# A minibinder against the exposed strand of an Asp23/Gls24 protein

The binder covers an exposed β-strand, a neighbouring helix and nearby loops on its target, an Asp23/Gls24 family envelope stress response protein from Corynebacterium lizhenjunii. All structures here are computed, and the effect of each mutation is inferred from the predicted interface rather than measured.

Target sequence: MRLSPETAHLVRDAVLSVPGVAELHGGSFGEVALLFPGQRVTGLRPVSARDDSHLEVHVTVAFDPTGGSQAPNLQELAADVQRAAAQACPELERVDVIIADLKETS

Starting binder, 69 residues: MISKEDFNDLGFLLLIFKKKLKEIEKREGGPSSIKLYIRFENDFKTKKKKVTIIIKDSKGFKVEFTEDL

Predicted complex (target, then binder):
Amino acid sequence: MRLSPETAHLVRDAVLSVPGVAELHGGSFGEVALLFPGQRVTGLRPVSARDDSHLEVHVTVAFDPTGGSQAPNLQELAADVQRAAAQACPELERVDVIIADLKETS
Amino acid sequence: MISKEDFNDLGFLLLIFKKKLKEIEKREGGPSSIKLYIRFENDFKTKKKKVTIIIKDSKGFKVEFTEDL
């Protein structure tokens, strides 16, 4: 299975719509991306060079340092991201969510 | 305000770690090379889920802690 550029953008948009996701994270050097001729989708990376059904999704999580009594629930957020990705691409067999950073909301 | 339930939340631990790194960076006068990641695995075929905490630096040190969910 290979992701098309169109499907990769659908997955990206679905992930960005999950409450608590601030952005897709491209890694320390921009190395985390799906690459297509003339374009790239930051934050998505297949584990296998020949099969995109096992996908890594790297995210920066938003948090409010002045907010109420709760830190971000990363387990629930990761589950929401995994669900969103699977709904956008039902052919995915495994989704790994990497919490790469936190971003303070202002 | 942080509740007792939040002490067991990975989000709380990540917040504390990032705060402590910022304090160290301010005291030492520069950014730390230490990175902390949390990986949540969900295999839809086997229905297995795991969490891995990953700590690494720019010099090749890497430590991973994995738990089944």
């Amino acid at each position: 299975m290979r992701l098309s550029p169109e499907t990769a953008h659908l997955v990206r948009d679905a992930v960005l719509s999950v409450p608590g996701v601030a952005e897709l994270h491209g890694g320390s050097f921009g190395e985390v991306a799906l690459l297509f001729p003339g374009q790239r989708v930051t934050g998505l990376r297949p584990v296998s060079a020949r099969d995109d059904s096992h996908l890594e999704v790297h995210v920066t999580v938003a948090f409010d340092p002045t907010g109420g009594s709760q830190a971000p629930n990363l387990q629930e957020l990761a589950a929401d991201v995994q669900r969103a990705a699977a709904q956008a691409c039902p052919e995915l067999e495994r989704v790994d969510v990497i919490i790469a950073d936190l971003k303070e909301t202002s | 305000m942080i509740s007792k339930e939040d002490f067991n939340d990975l989000g709380f631990l990540l917040l504390i770690f990032k705060k402590k790194l910022k304090e160290i960076e301010k005291r030492e006068g520069g950014p730390s090379s230490i990175k902390l990641y949390i990986r949540f695995e969900n295999d839809f075929k086997t229905k297995k889920k795991k969490v891995t905490i990953i700590i690494k630096d720019s010099k090749g040190f890497k430590v991973e802690f994995t738990e089944d969910l």

The binder's first strand pairs with target V95, V97 and I99 through backbone hydrogen bonds, while its helix lies against target F63 and L102. Mutations are always in the binder. Each trial is compared with the current lead, initially the starting design.

## The paired strand and its surroundings

Trial 1 makes M1→H/G11→A/Y37→S. M1 has no lasting target contact, G11 in the helix grazes target A71, P72 and L74, and Y37 on the strand rests on target I98 and A100. The predicted effect is neutral. S37 only skims the target strand, while binder N8 gains hydrogen bonds to the target backbone, so losses and gains may cancel.

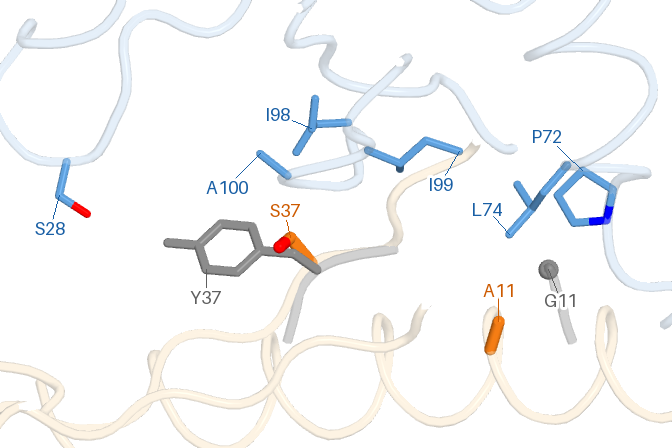
Y37→S and G11→A near target P72, L74, I98 and A100, with old side chains gray, new ones orange and target residues blue. In every panel, a dashed line is a polar contact in that particular model; the description keeps to bonds found in a majority of the models.

Trial 2, L36→V, shortens a strand residue that brushes target I99 and A100. The prediction is essentially unchanged. Valine is just as marginal, suggesting that this side chain contributes little to the interface.

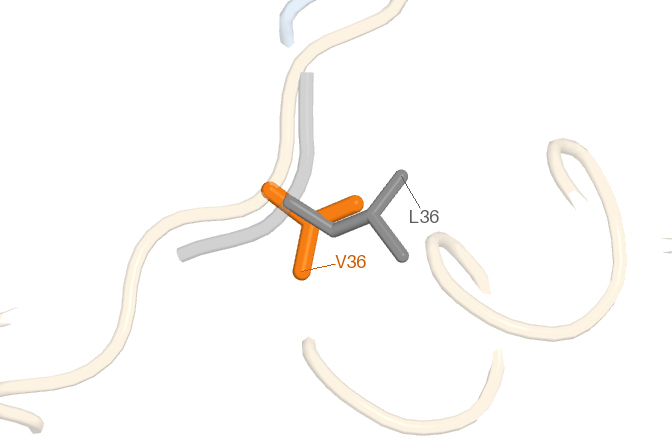
L36→V, with no target residue close enough to be drawn.

In trial 3, I38→L/V51→Q, the isoleucine meets target I99 with both backbone and side chain, whereas V51 on the second strand has no regular partner. The predicted effect is positive, and this design becomes the current lead. L38 keeps the backbone pairing, Q51 hydrogen-bonds to target Q75, and binder K4 and N8 gain hydrogen bonds in the same region. A better anchored helix is a plausible reason, though neither mutation can take sole credit.

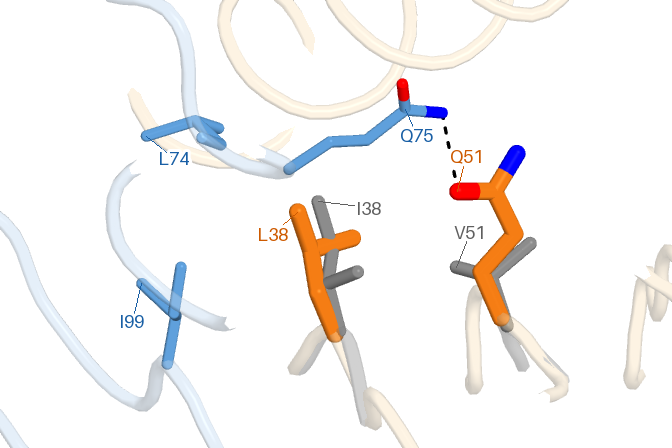
I38→L and V51→Q beside target L74, Q75 and I99.

## The end of the strand and the following loop

Trial 4 introduces N8→W/N42→Y/F44→M. N8 hydrogen-bonds to the backbone of target P72 and L74, and N42 to target Q82. F44, in the loop, lies against target A86 and E93 to V95. The predicted effect is strongly negative. W8 and Y42 lose those side-chain hydrogen bonds, and M44 no longer reaches target R94. Large rings probably suit the asparagine sites poorly, but the three contributions cannot be separated.

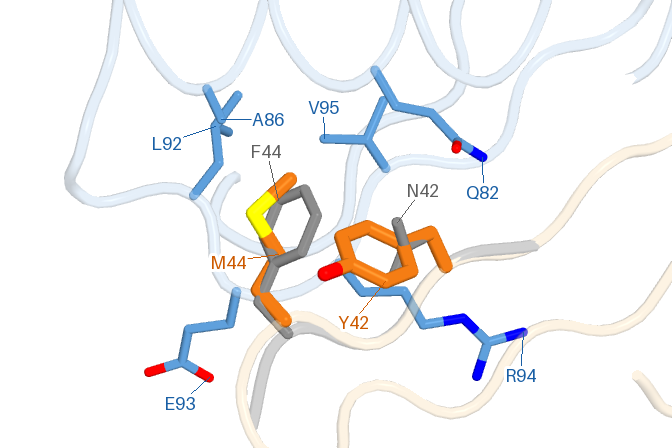
F44→M and N42→Y among target Q82, A86 and L92 to V95.

Trial 5, K35→D/N42→D/F44→R, changes the same two contacts at 42 and 44, plus a lysine that just reaches target E31. Here the predicted effect is negligible. D42 also loses the bond to target Q82, so that bond appears dispensable. R44 still lies against target A86 and E93 and adds a hydrogen bond to the backbone of target L92, which may compensate for the missing ring.

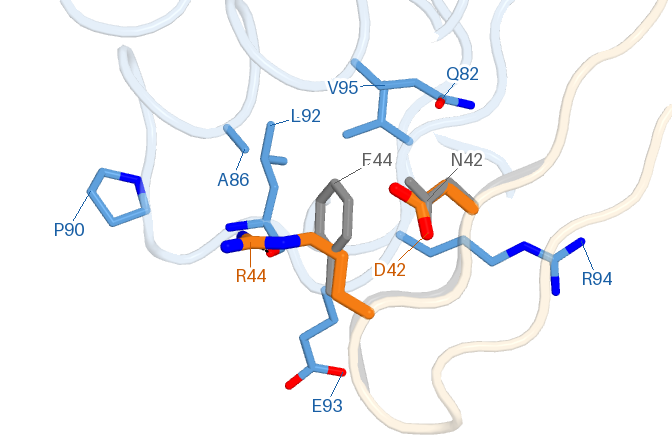
F44→R and N42→D near target Q82, A86, L92 and E93.

Trial 6 combines F7→V/L15→N/N42→H. In the helix, F7 grazes target Q75 and L15 touches target L102, while N42 bonds to target Q82. A large negative effect is predicted. V7 and N15 lose touch with the target, binder K4 and N8 lose their hydrogen bonds, and H42 contacts Q82 without bonding to it. The helix may be less well seated, and a ring at 42 may add to the cost.

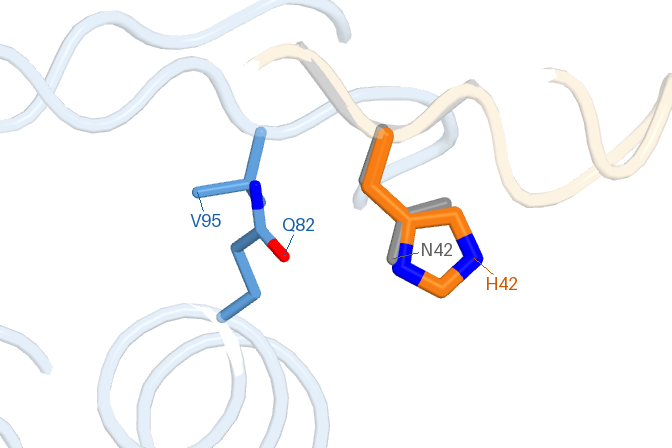
N42→H next to target Q82 and V95.

## The middle of the strand

Trial 7 is D9→M/L15→M/R39→M. D9 skims target A71, L15 touches target L102, and R39 forms salt bridges with target E56 and D96. The predicted effect is negative. M9 and M15 both broaden their contacts, but M39 retains only target I98. The likeliest cause is the loss of a positive charge facing two carboxylates.

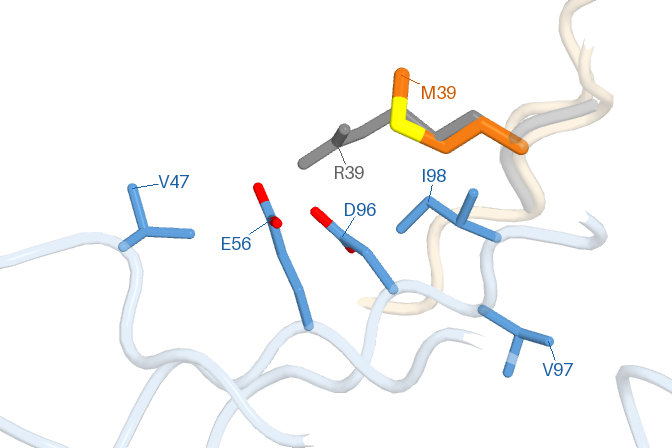
R39→M facing target E56, D96 and I98.

Trial 8, F40→E, replaces a ring nestled among target L74, Q75, A78 and I99. The predicted effect is sharply negative. Glutamate preserves the backbone hydrogen bonds but, of those four neighbours, meets only A78. It probably leaves a largely hydrophobic pocket underfilled while placing a charge where water is scarce.

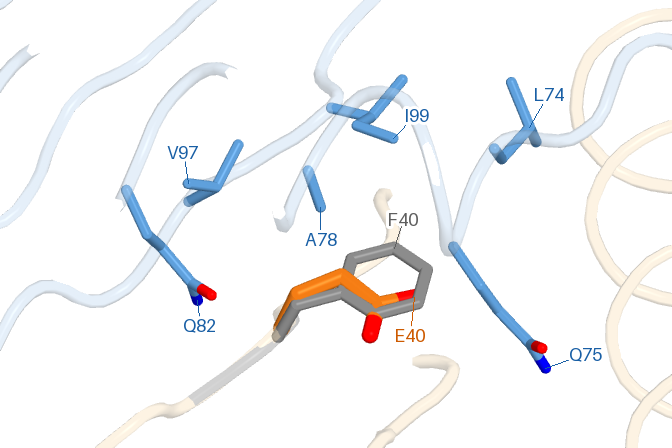
F40→E among target L74, Q75, A78 and I99.

## The helix and the periphery

Trial 9 makes G11→A alone, at a position lightly touching target L74. The predicted effect is positive, and the alanine is carried into the current lead. Its own contact stays slight, but binder L38 now meets target I99 and binder L69 meets target Q75. Alanine favours a helix more than glycine does and may steady this one. In trial 1, the accompanying mutations or the different background could have masked that benefit.

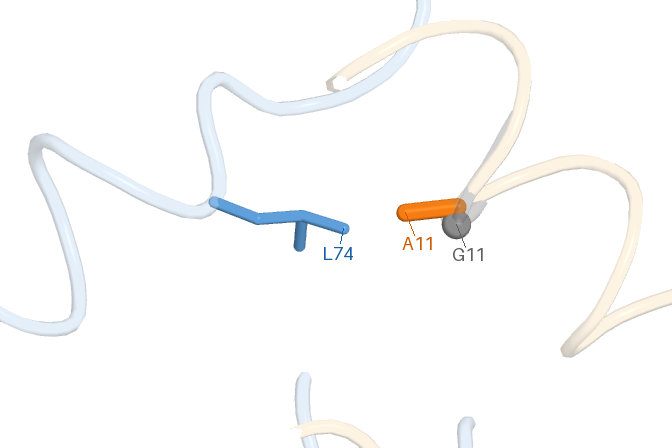
G11→A beside target L74.

Trial 10, K22→R/S32→P/D68→P, alters helix, loop and third-strand residues that have no persistent target contact. This yields a positive predicted effect, and all three join the current lead. The new residues also stay clear of the target, although binder K4 and Q51 recover hydrogen bonds to target Q75. Direct contacts do not explain the gain, but the prolines may stiffen the binder.

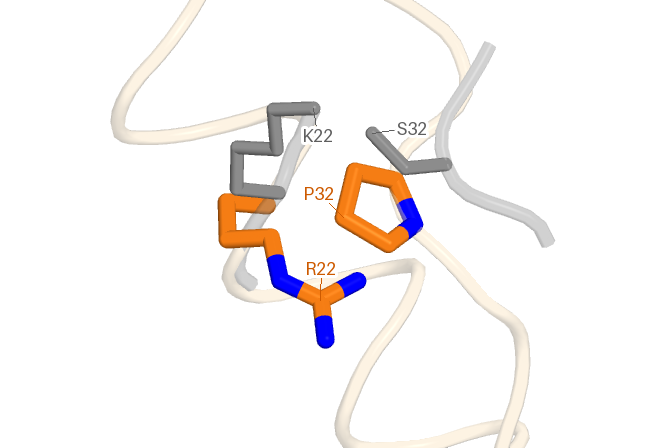
K22→R and S32→P, with no target residue near enough to be drawn.

## Contacts shared between helix and strand

In trial 11, K19→L/L38→V, the lysine lies against target F63 and bonds to the backbone of target L102, while the leucine meets target I99. No clear effect is predicted. L19 keeps only the F63 contact and V38 only its backbone pairing. Binder L15 now reaches target I99, perhaps making up for the shorter valine.

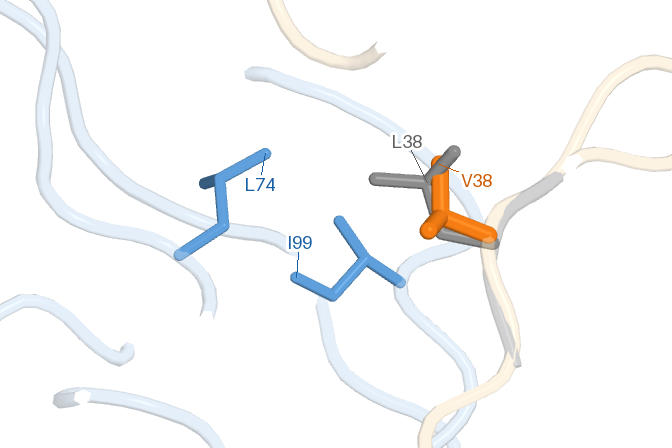
L38→V near target L74 and I99.

Trial 12, E41→Q, neutralises a residue that forms a salt bridge with target R94 but also sits close to the negative charge of target D96. The predicted effect is neutral. Glutamine stays against D96 and removes an attraction and a repulsion together, which plausibly balance.

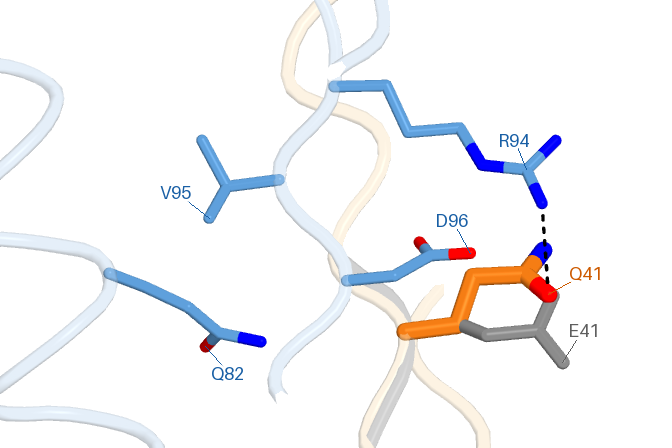
E41→Q near target R94 and D96.

Trial 13 applies F12→S/K18→R to the helix. F12 spans target F63, A71, P72 and L102, and K18 bonds to the backbone of target A100. The effect is predicted to be negative. S12 only brushes the surface, R18 loses contact, and binder I16 leaves target L102. Serine is probably too small and polar for this patch, though R18 may share the cost.

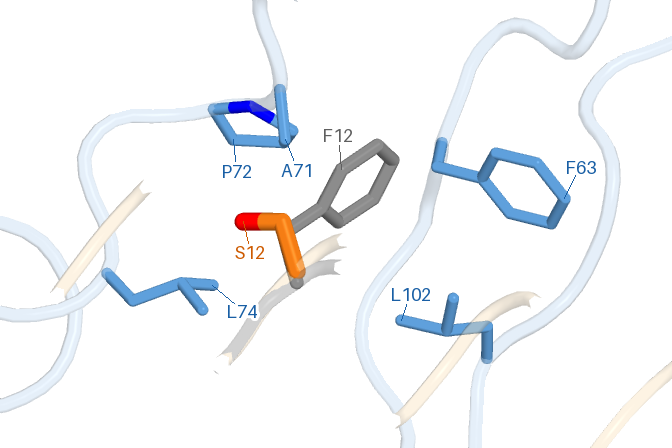
F12→S among target F63, A71, P72 and L102.

Trial 14 is E41→N/D43→E/F44→K. E41 and D43 both contact target R94, and F44 covers target A86 and L92 to V95. The predicted effect is large and negative. N41 loses the salt bridge, E43 scarcely reaches R94, and K44 gives up nearly all contact, including the backbone bond to target E93. Since glutamine at 41 and arginine at 44 were tolerated, the likely problem is detachment of the loop rather than charge alone.

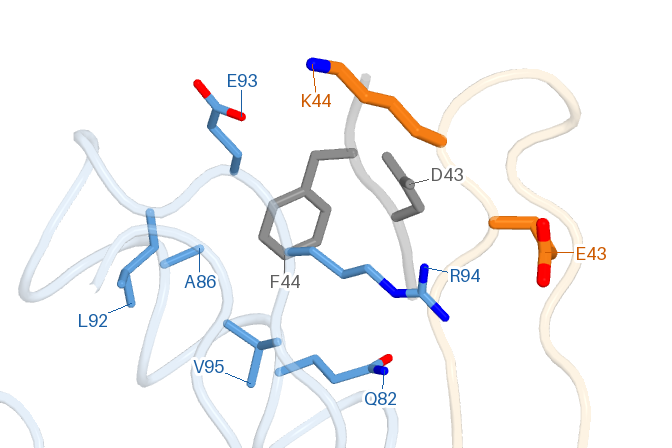
F44→K and D43→E near target A86 and L92 to V95.

Trial 15 isolates K19→L, at the lysine touching target F63 and the backbone of target L102. The prediction hardly moves. Leucine only grazes target L102 and E104, so the lysine's contacts appear optional.

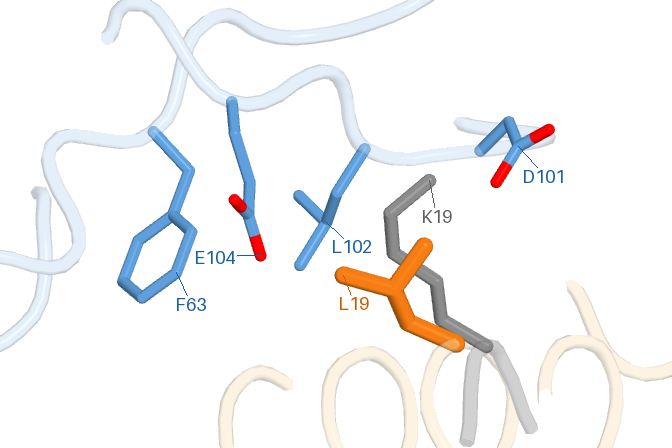
K19→L near target F63, L102 and E104.

Trial 16, K19→L/Y37→V/L38→V, changes that lysine again, along with the residues lying on target I98 and I99. The predicted effect is again neutral. L19 touches target F63, V37 covers target I98 and A100, and V38 keeps its backbone bond. Valine suits β-strands and seems sufficient here. Binder Q51 loses its contact with target Q75 at no evident net cost.

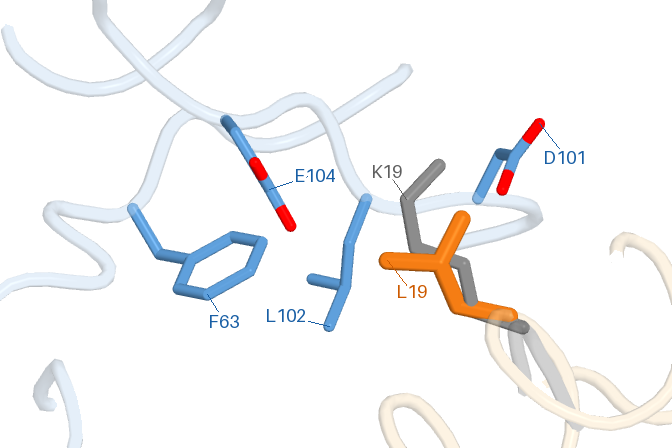
K19→L beside target F63, D101, L102 and E104.

Trial 17 makes F7→L/F12→L/I16→F. F7 skims target Q75, F12 and I16 both touch target F63 and L102, and F12 also reaches target A71 and P72. A negative effect is predicted. L7 loses contact, and L12 and F16 keep F63 but no longer reach L102. This suggests that the patch depends on shape as well as hydrophobicity.

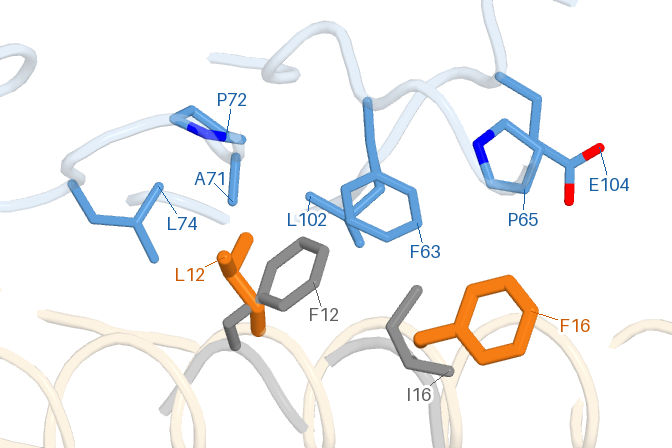
F12→L and I16→F near target F63, P72, L74 and L102.

## The interface as a whole

The best design comes from trial 10 and carries G11→A/K22→R/S32→P/I38→L/V51→Q/D68→P. Its interface is confidently modelled, and the predicted effect relative to the start is strongly positive.

Final binder: MISKEDFNDLAFLLLIFKKKLREIEKREGGPPSIKLYLRFENDFKTKKKKQTIIIKDSKGFKVEFTEPL

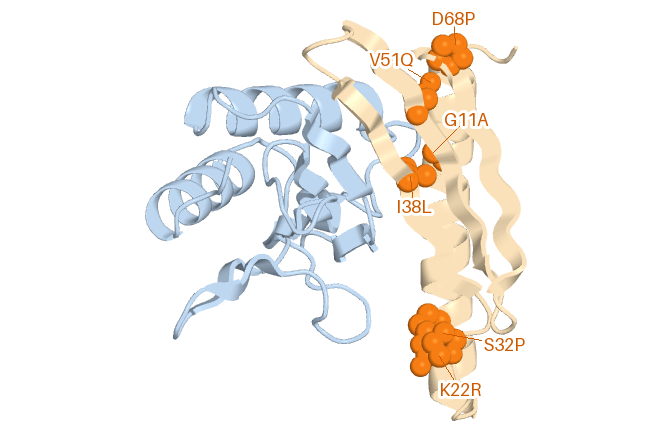
The final complex, with the target pale blue, the binder pale orange and side chains that differ from the start as orange spheres.

The predictions favour a binder strand paired with the target's, with F40 filling the pocket at target L74, A78 and I99. This is the clearest requirement, shown by a single mutation. Combined mutations further support R39 opposite target E56 and D96, a small polar residue at 42, and a residue at 44 that holds the loop against target A86 and E93, as phenylalanine and arginine do.

In the helix, they favour alanine at 11, N8 bonding to the target backbone, and hydrophobic F12, L15 and I16 at the patch around target F63 and L102. Positions 19, 36, 37, 38 and 41 tolerate the conservative or nonpolar alternatives seen in the neutral trials. The changes to avoid are glutamate at 40 and, less certainly, loss of the charge at 39, rings at 8 or 42, lysine at 44, and small polar residues at 12 or 15.